Engineer: The target is a Streptomyces protein annotated as "Protein NO VEIN C-terminal domain-containing protein", possibly just one domain of it. Its site consists mostly of strands rich in hydrophobic residues, with some charged side chains and adjoining loops. The binder is an antibody Fv.

Target: MHRLAGAQPGDDRLGYDFLIHDGDATYLYEVKASIGNSGEFDLGASEVRRASHLKLDETYFIVYVSHVFDRSRRAITVLPNPFAEPELAGYQLISTQMRLRFNLD

Starting design: VH: EVQLVQSGAEVKKPGSSVKVSCKASGGSLRSSLNSWVRQAPGQGLEWMGVILLLFDVADYAQKFQGRVTITADESTSTAYMELSSLRSEDTAVYYCARGDFLGPLFALDYWGQGTLVTVSS VL: NFMLTQPHSVSESPGKTVTISCTRSSGKIWIYFLQWYQQRPGSAPTTVIYRGKKRPSGVPDRFSGSIDSSSNSASLTISGLKTEDEADYYCQSGDRIRLRFVFGGGTKLTVL

Computed backbone of the complex, before any changes:
């Protein structure tokens, strides 16, 4: 579910799940759920584009939900934008994928 | 506007339990960070735990793990905090405090009036 | 786990400026999760600063907040002190790991 009280819904092409306004500031939230608690997650192309190209008044958060199917262990971790404040979370890049294009013409 | 009204003061014996209620007028219980904070006489604010129904998550300060249970009833818009195995050092004013998960995260914008719990033999 | 350390008390004269510090013991302080509360005797706390520097409606602009990354600390500054500002002040931060709330020990402000 991508909609919450006071939030505007996101779109897969927009690179976030929720958008919230607070005065002039805009806060974008991307939710990543995991069966376990490895602390690993993927960012898709649209999330990477959005998080790396924010407007001046925008802030991007990642909400990591661990143990999504186990109520007794389920927990939330809120993480900074890896392209703006990566040192706050101690992010390590585990893997990447590239899609390349060249002109046939 | 959200208002939080707590249940009345209680006097308890050591070893018993107390359950304090917090009824909200307005706002969404489901998307709210429903926290409980206590304050012993002459002491500072001490966070006890939180429930967030949206993700079905509860979390507790380690000091209270195993003794505190926080629940909520959406149909009555009421959150509850139950503290068991009471000791004299649990004498305090207990506050419910609410933030909005989709607002200023971790900001507690609304506070109840407080419930004095006195634990004496 | 981390602690927020505040001075136990501060005092200053009416009309002057006071600054109350809040130092985070481990992990970097993050402005978006930092709040300041005012508590008068016999009352519940009220928010004076949220997200490190924003003021709720009704809070005078003589209240301001700031972050100093080099000292890993936050500050509440109250200028033009009034006797009504005499209260206990708490900083509070969310913990990024899990939904946890950490309060500072509190600072008693006396206006002489």
């Amino acid at each position: 579910m991508h909609r919450l009280a006071g939030a505007q819904p996101g779109d897969d092409r927009l690179g976030y799940d929720f958008l919230i306004h607070d005065g002039d500031a805009t806060y974008l939230y991307e939710v990543k759920a995991s069966i376990g608690n490895s602390g690993e997650f993927d960012l898709g192309a649209s999330e990477v584009r959005r998080a790396s190209h924010l407007k001046l008044d925008e802030t991007y958060f990642i909400v990591y939900v661990s143990h999504v199917f186990d109520r007794s262990r389920r927990a939330i971790t809120v993480l900074p934008n890896p392209f703006a404040e990566p040192e706050l979370a101690g992010y390590q890049l585990i893997s990447t994928q590239m899609r390349l294009r060249f002109n046939l013409d | 506007e959200v208002q939080l009204v707590q249940s009345g003061a209680e006097v308890k014996k050591p070893g018993s339990s107390v359950k304090v209620s917090c009824k909200a007028s307005g706002g969404s219980l489901r998307s709210s960070l429903n926290s409980w904070v206590r304050q012993a006489p002459g002491q500072g604010l001490e966070w006890m735990g939180v429930i967030l129904l949206l993700f079905d998550v509860a979390d507790y300060a380690q000091k209270f793990q195993g003794r505190v249970t926080i629940t909520a009833d959406e149909s009555t818009s009421t959150a509850y905090m139950e503290l068991s195995s009471l000791r004299s050092e649990d004498t305090a004013v207990y506050y419910c405090a609410r933030g909005d998960f989709l607002g200023p995260l971790f900001a507690l914008d609304y506070w109840g009036q407080g419930t004095l719990v006195t634990v004496s033999s | 786990n981390f602690m927020l350390t505040q001075p136990h008390s501060v005092s200053e004269s009416p009309g002057k400026t006071v600054t109350i510090s809040c130092t985070r013991s481990s992990g970097k302080i993050w402005i978006y999760f930092l709040q300041w509360y005012q508590q008068r005797p016999g009352s519940a706390p009220t928010t004076v600063i949220y997200r490190g520097k924003k003021r709720p409606s009704g809070v005078p602009d003589r209240f301001s907040g700031s972050i100093d990354s080099s000292s890993n600390s936050a500050s509440l500054t109250i200028s033009g002190l009034k006797t009504e500002d005499e209260a206990d002040y708490y900083c509070q931060s969310g913990d990024r790991i899990r939904l946890r709330f950490v309060f500072g020990g509190g600072t008693k402000l006396t206006v002489l």

Analyst: All structures and binding outcomes here are computed, not measured. Numbering is sequential along each chain. Binder residues carry VH or VL; unprefixed residues are the target's. The incumbent is the best design so far.

Engineer: VH Val57 in CDR-H2 touches Arg74 and Ile76, while VL Tyr32 in CDR-L1 meets Tyr27, Thr59 and Phe61. Should VH Val57→Ile with VL Tyr32→Trp be considered a gain-of-binding variant?

Analyst: No, it is predicted to lose binding, so the start stays. No reliable pose emerges, leaving the cause unclear; one larger side chain may not fit.

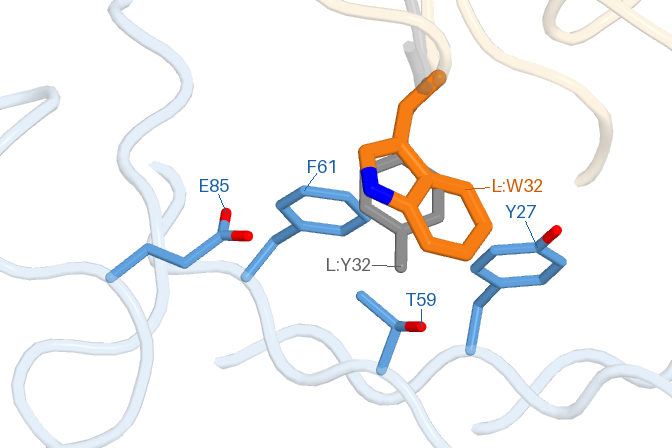
VL Tyr32→Trp, with the old side chain gray, the new one orange, and target Tyr27, Thr59 and Phe61 blue. These views use one predicted model apiece and draw its polar contacts as dashes; the description keeps to bonds found in a majority of the models.

Engineer: VL Trp30 in CDR-L1 lies against Phe61, Leu79, Pro80 and Leu88 and hydrogen-bonds to Glu85. VL Arg51 in CDR-L2 salt-bridges Asp22 and hydrogen-bonds to Tyr27. Does VL Trp30→Leu with VL Arg51→Asn raise, lower or preserve binding?

Analyst: It lowers predicted binding, and the binder's placement becomes uncertain. The smaller side chains probably cannot span those partners.

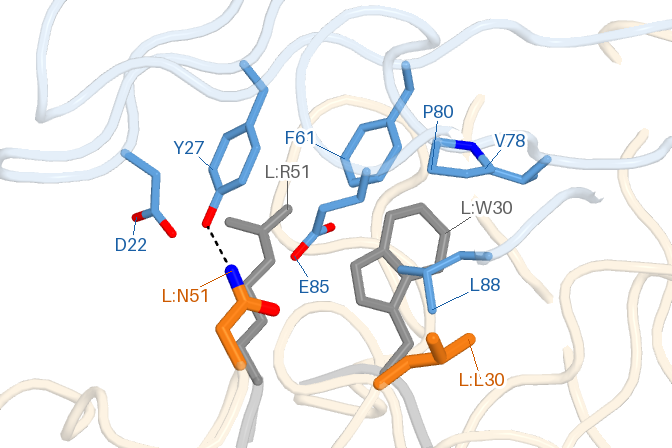
VL Trp30→Leu and VL Arg51→Asn with target Asp22, Tyr27, Phe61 and Glu85.

Engineer: VH Ala58 in CDR-H2 and VH Pro104 in CDR-H3 lack steady target contacts. Is the variant with VH Ala58→Tyr and VH Pro104→His a poorer binder than the incumbent?

Analyst: No, it is modelled as a better binder, and both mutations carry forward. VH Tyr58 rests against Arg71, VH His104 grazes Asp22, and VH Leu102 gains a backbone hydrogen bond to Tyr29. An aromatic ring suits arginine's flat, charged group, though a reshaped CDR-H3 may also contribute.

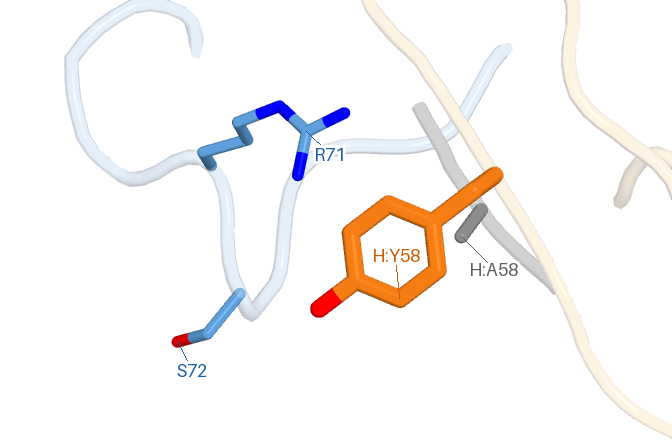
VH Ala58→Tyr with target Arg71 and Ser72.

Engineer: VL Tyr32 now touches Thr59 and Phe61, and framework VL Tyr50 hydrogen-bonds to Asp22. What would you expect from VL Tyr32→Gln with VL Tyr50→Arg?

Analyst: Expect weaker binding, likely. The glutamine keeps only Phe61, and the arginine finds no steady partner despite Asp22's opposite charge. Either tyrosine's lost contact could be responsible.

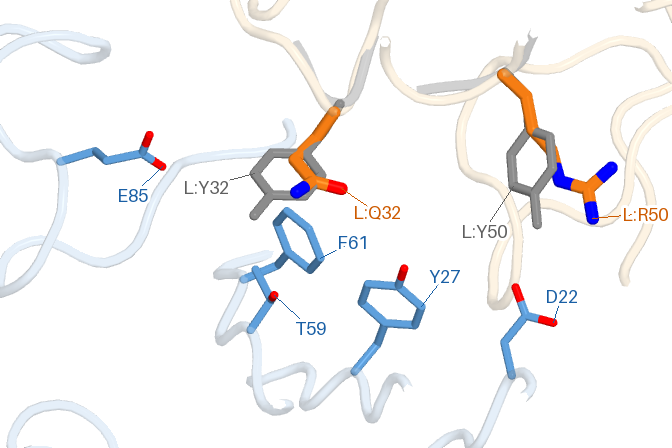
VL Tyr32→Gln and VL Tyr50→Arg with target Asp22, Thr59 and Phe61.

Engineer: VH Leu102 in CDR-H3 sits on Ile20 and Tyr29, and VL Arg98 in CDR-L3 brushes Ala75 and Ile76. What is the impact of VH Leu102→Lys with VL Arg98→Phe?

Analyst: Predicted binding strength decreases sharply, with no dependable pose to inspect. Placing a charge on a hydrophobic patch is a plausible cause.

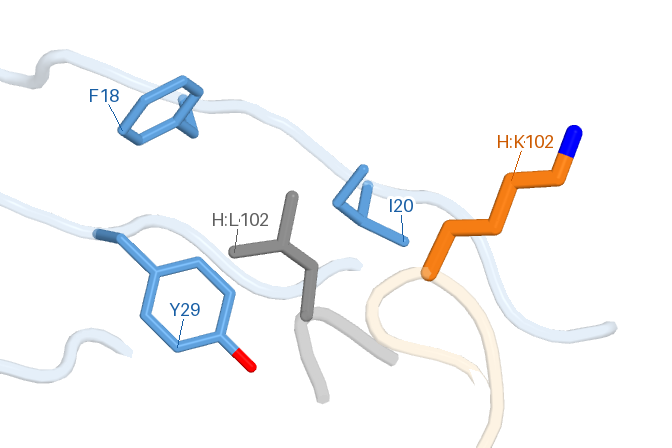
VH Leu102→Lys, overlaid on the earlier design's pose, with target Phe18, Ile20 and Tyr29.

Engineer: VH Leu52 in CDR-H2 just reaches Ile76, and VH Gly103 in CDR-H3 skims Ile20, Asp22, Tyr27 and Tyr29. Does VH Leu52→Thr with VH Gly103→Arg make a weaker binder?

Analyst: No, a stronger one by prediction, and it becomes the incumbent. The threonine has no lasting contact, while the arginine lies along Ile20 and hydrogen-bonds to the His21 backbone. Covering Ile20 with a long side chain may help, though neither mutation is isolated.

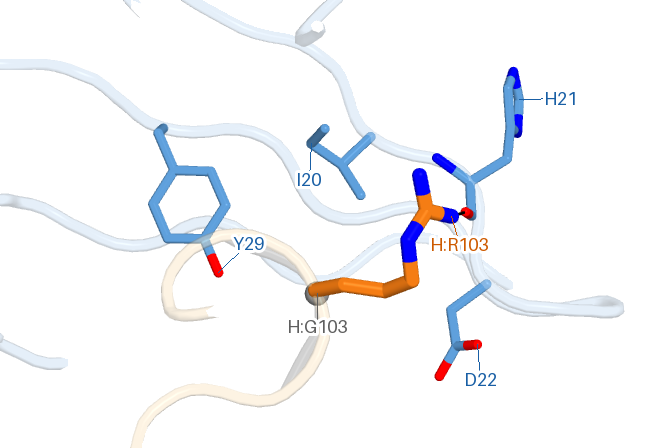
VH Gly103→Arg with target Ile20, His21 and Asp22.

Engineer: VH Leu102 still contacts Ile20 and Tyr29. Should VH Leu102→Phe alone be considered a gain-of-binding variant?

Analyst: Yes, it gains predicted binding and is kept. The phenylalanine retains those contacts and the backbone bond, and adds Phe18. Its ring probably fills this aromatic, hydrophobic patch more completely.

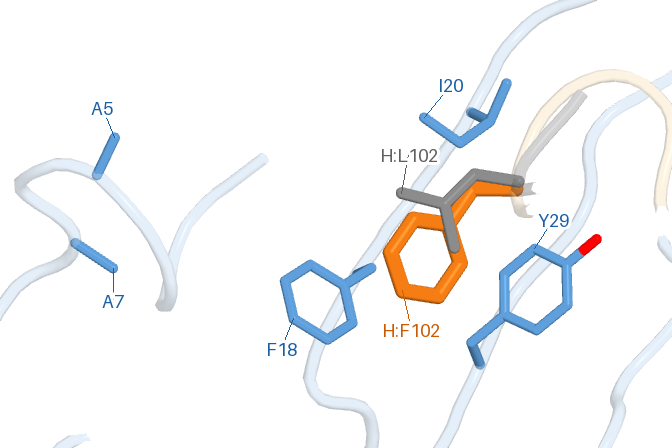
VH Leu102→Phe with target Phe18, Ile20 and Tyr29.

Engineer: VH Phe102 covers that patch, and its loop neighbour VH Leu105 touches Tyr29, Phe61 and Val78. Does VH Phe102→Tyr with VH Leu105→Val raise, lower or preserve binding?

Analyst: It lowers computed binding. The tyrosine keeps the same partners, but the valine reaches only Tyr29. Shortening VH Leu105 seems the likelier cause, although burying the new hydroxyl could also cost something.

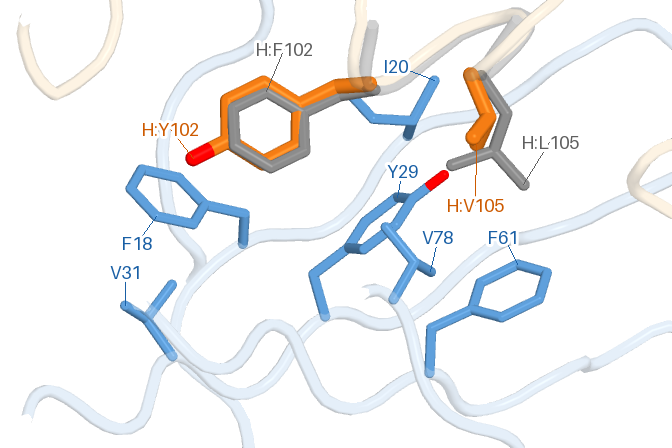
VH Phe102→Tyr and VH Leu105→Val with target Phe18, Tyr29, Phe61 and Val78.

Engineer: VH Phe55 in CDR-H2 nestles against Val31, Val65 and Ile76, and VH Phe101 in CDR-H3 against Val63, Ile76 and Val78. Is the variant with VH Phe55→Val and VH Phe101→Val a poorer binder than the incumbent?

Analyst: Yes, a far poorer one in the prediction, which cannot settle on a pose. Valine is hydrophobic too, but presumably too short to replace both rings.

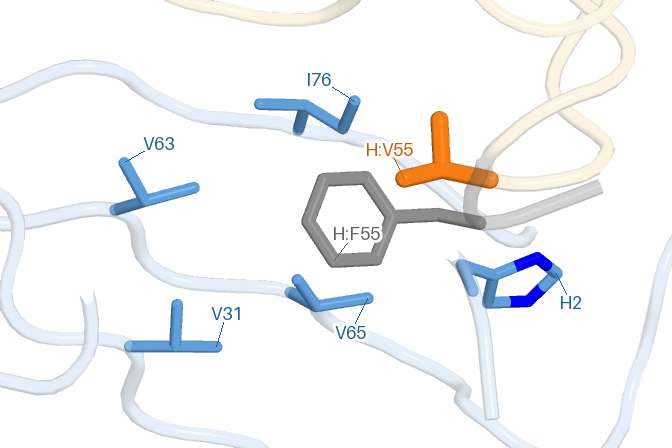
VH Phe55→Val with target Val31, Val65 and Ile76.

Engineer: VH Arg30 in CDR-H1 has no steady contact, while VH Arg103 meets Ile20, His21 and Asp22. What would you expect from VH Arg30→Ile with VH Arg103→Lys?

Analyst: Expect roughly unchanged binding, so the incumbent stays. The isoleucine finds no partner, and the lysine keeps only Ile20. That suggests the His21 hydrogen bond is dispensable.

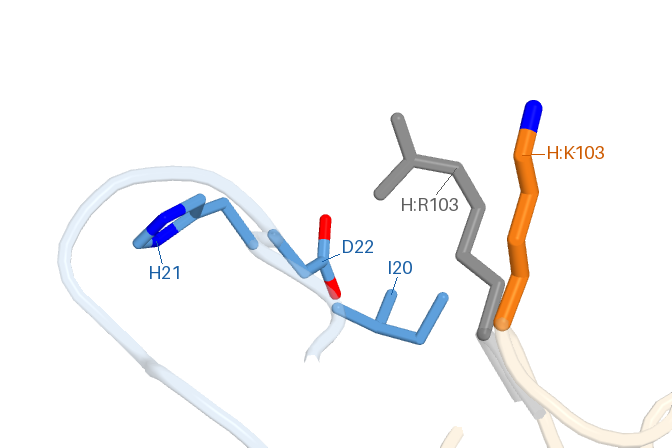
VH Arg103→Lys with target Ile20, His21 and Asp22.

Engineer: VH Tyr58 leans on Arg71, and VL Phe33 in CDR-L1 on Val78. What is the impact of VH Tyr58→Arg with VL Phe33→Tyr?

Analyst: Modelled binding strength decreases greatly. VL Tyr33 adds a hydrogen bond to the Val78 backbone, but VH Arg58 puts a positive charge beside Arg71. Repulsion and the lost ring probably outweigh the bond.

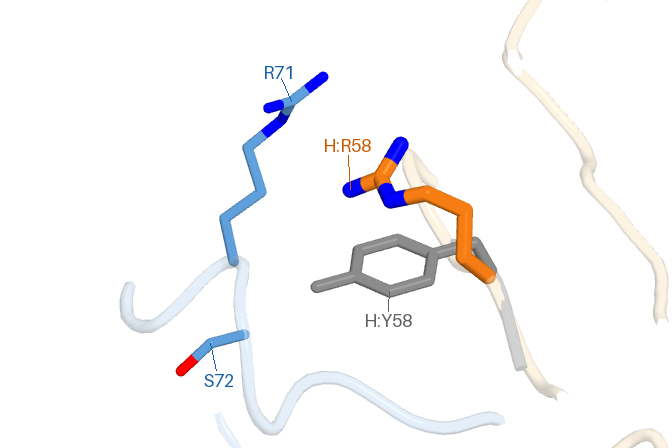
VH Tyr58→Arg with target Arg71 and Ser72.

Engineer: VL Phe33 touches Val78. VL Arg96 in CDR-L3 pairs backbones with Val78 and hydrogen-bonds to the Leu88 backbone. Does VL Phe33→Leu with VL Arg96→Met make a weaker binder?

Analyst: No, a stronger one is predicted, and both mutations are kept. The leucine loses contact, while the methionine preserves the backbone pairing and settles against Leu79, Pro80 and Leu88. A flexible nonpolar chain plausibly suits that patch, though the two effects cannot be separated.

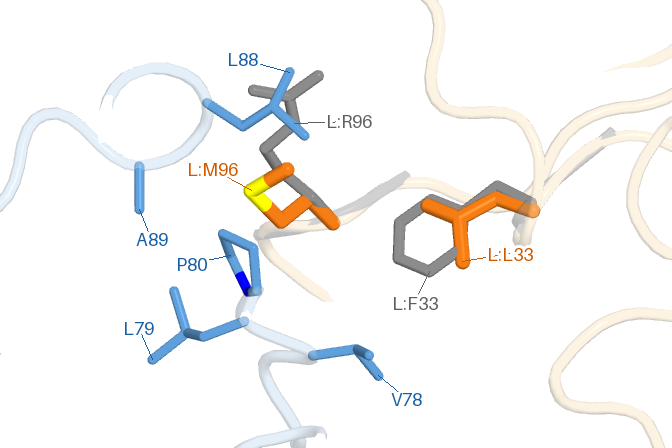
VL Arg96→Met and VL Phe33→Leu with target Val78, Leu79, Pro80 and Leu88.

Engineer: VH Asp56 in CDR-H2 salt-bridges Arg71 and Arg74, and VH Tyr58 flanks Arg71. Should VH Asp56→Arg with VH Tyr58→Lys be considered a gain-of-binding variant?

Analyst: No, it loses predicted binding heavily. Both salt bridges vanish, VH Arg56 sits near Arg71, and the lysine holds on to nothing. The target's arginines probably repel the more positive loop.

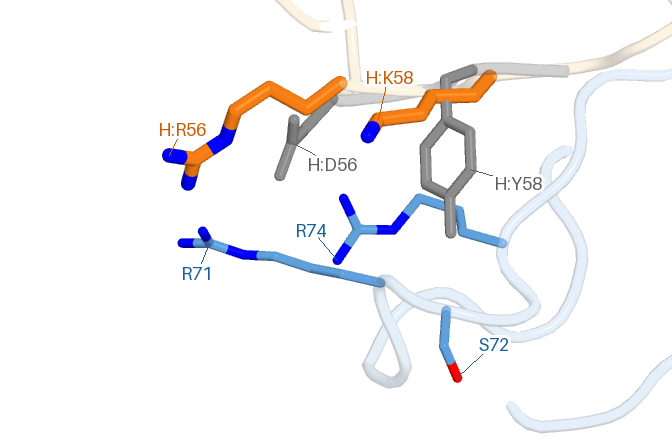
VH Asp56→Arg and VH Tyr58→Lys with target Arg71 and Arg74.

Engineer: VH Val57 contacts Arg74 and Ile76, next to VH Tyr58 on Arg71. Does VH Val57→Thr with VH Tyr58→Asn raise, lower or preserve binding?

Analyst: It lowers modelled binding. The threonine keeps both partners and the asparagine hydrogen-bonds to Arg71, so these polar groups apparently cannot replace the nonpolar and aromatic surface.

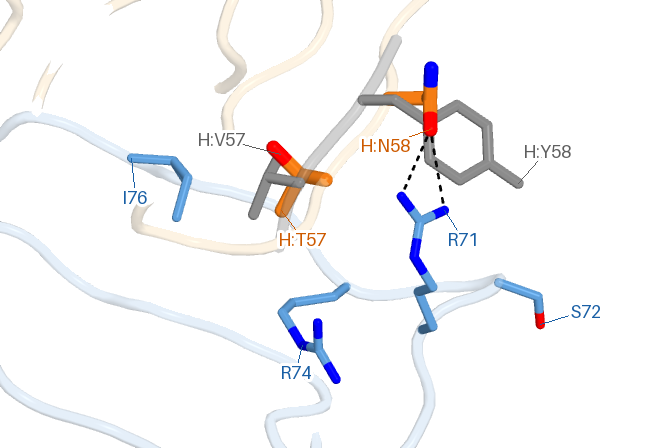
VH Val57→Thr and VH Tyr58→Asn with target Arg71, Arg74 and Ile76.

Engineer: VH Phe102 covers Phe18, Ile20 and Tyr29, and VL Met96 engages Val78, Leu79, Pro80 and Leu88. What would you expect from VH Phe102→Leu with VL Met96→Tyr?

Analyst: Expect much weaker binding, likely. The leucine gives up Phe18, undoing an earlier gain. The tyrosine loses the backbone pairing and only grazes Ile76, Thr77 and Val78, perhaps because its rigid ring cannot fit where methionine does.

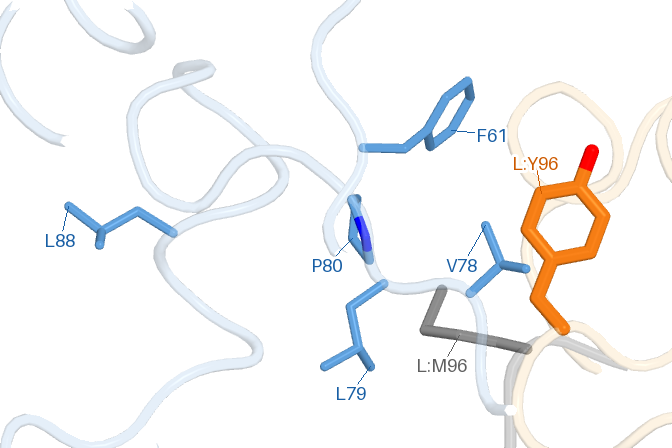
VL Met96→Tyr with target Val78, Leu79, Pro80 and Leu88.

Engineer: Which design is best overall?

Analyst: The incumbent carrying VH Leu52→Thr, VH Ala58→Tyr, VH Leu102→Phe, VH Gly103→Arg, VH Pro104→His, VL Phe33→Leu and VL Arg96→Met. It is predicted to bind far better than the start, with a confidently modelled interface.

Final design: VH: EVQLVQSGAEVKKPGSSVKVSCKASGGSLRSSLNSWVRQAPGQGLEWMGVITLLFDVYDYAQKFQGRVTITADESTSTAYMELSSLRSEDTAVYYCARGDFFRHLFALDYWGQGTLVTVSS VL: NFMLTQPHSVSESPGKTVTISCTRSSGKIWIYLLQWYQQRPGSAPTTVIYRGKKRPSGVPDRFSGSIDSSSNSASLTISGLKTEDEADYYCQSGDMIRLRFVFGGGTKLTVL

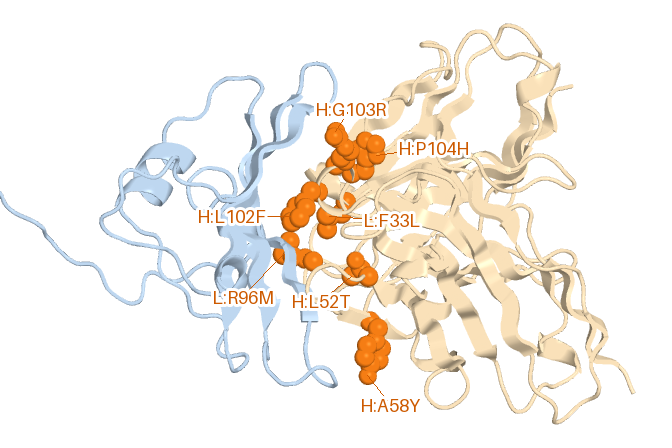
The final complex, with the target pale blue, the binder pale orange and side chains that differ from the start as orange spheres.

Engineer: What does this target want from a binder?

Analyst: The predictions favor large hydrophobic side chains across the strands: VH Phe55, VH Phe101, VH Phe102, VH Leu105, VL Trp30 and VL Tyr32. Only VH Phe102 is supported by a single mutation; the other preferences are inferred from pairs.

Near Arg71 and Arg74, they favor acidic VH Asp56, nonpolar VH Val57 and aromatic VH Tyr58. Ile20 accepts arginine or lysine at VH 103, while VL Tyr50 and VL Arg51 supply hydrogen bonds to Asp22 and Tyr27, respectively. At VL 96, flexible methionine covers Leu79, Pro80 and Leu88 while keeping the backbone paired with Val78.

They disfavor positive charge beside Arg71 or at VH 102, shrinking the hydrophobic anchors, a bulky ring at VL 96, and trading broad packing for a lone hydrogen bond.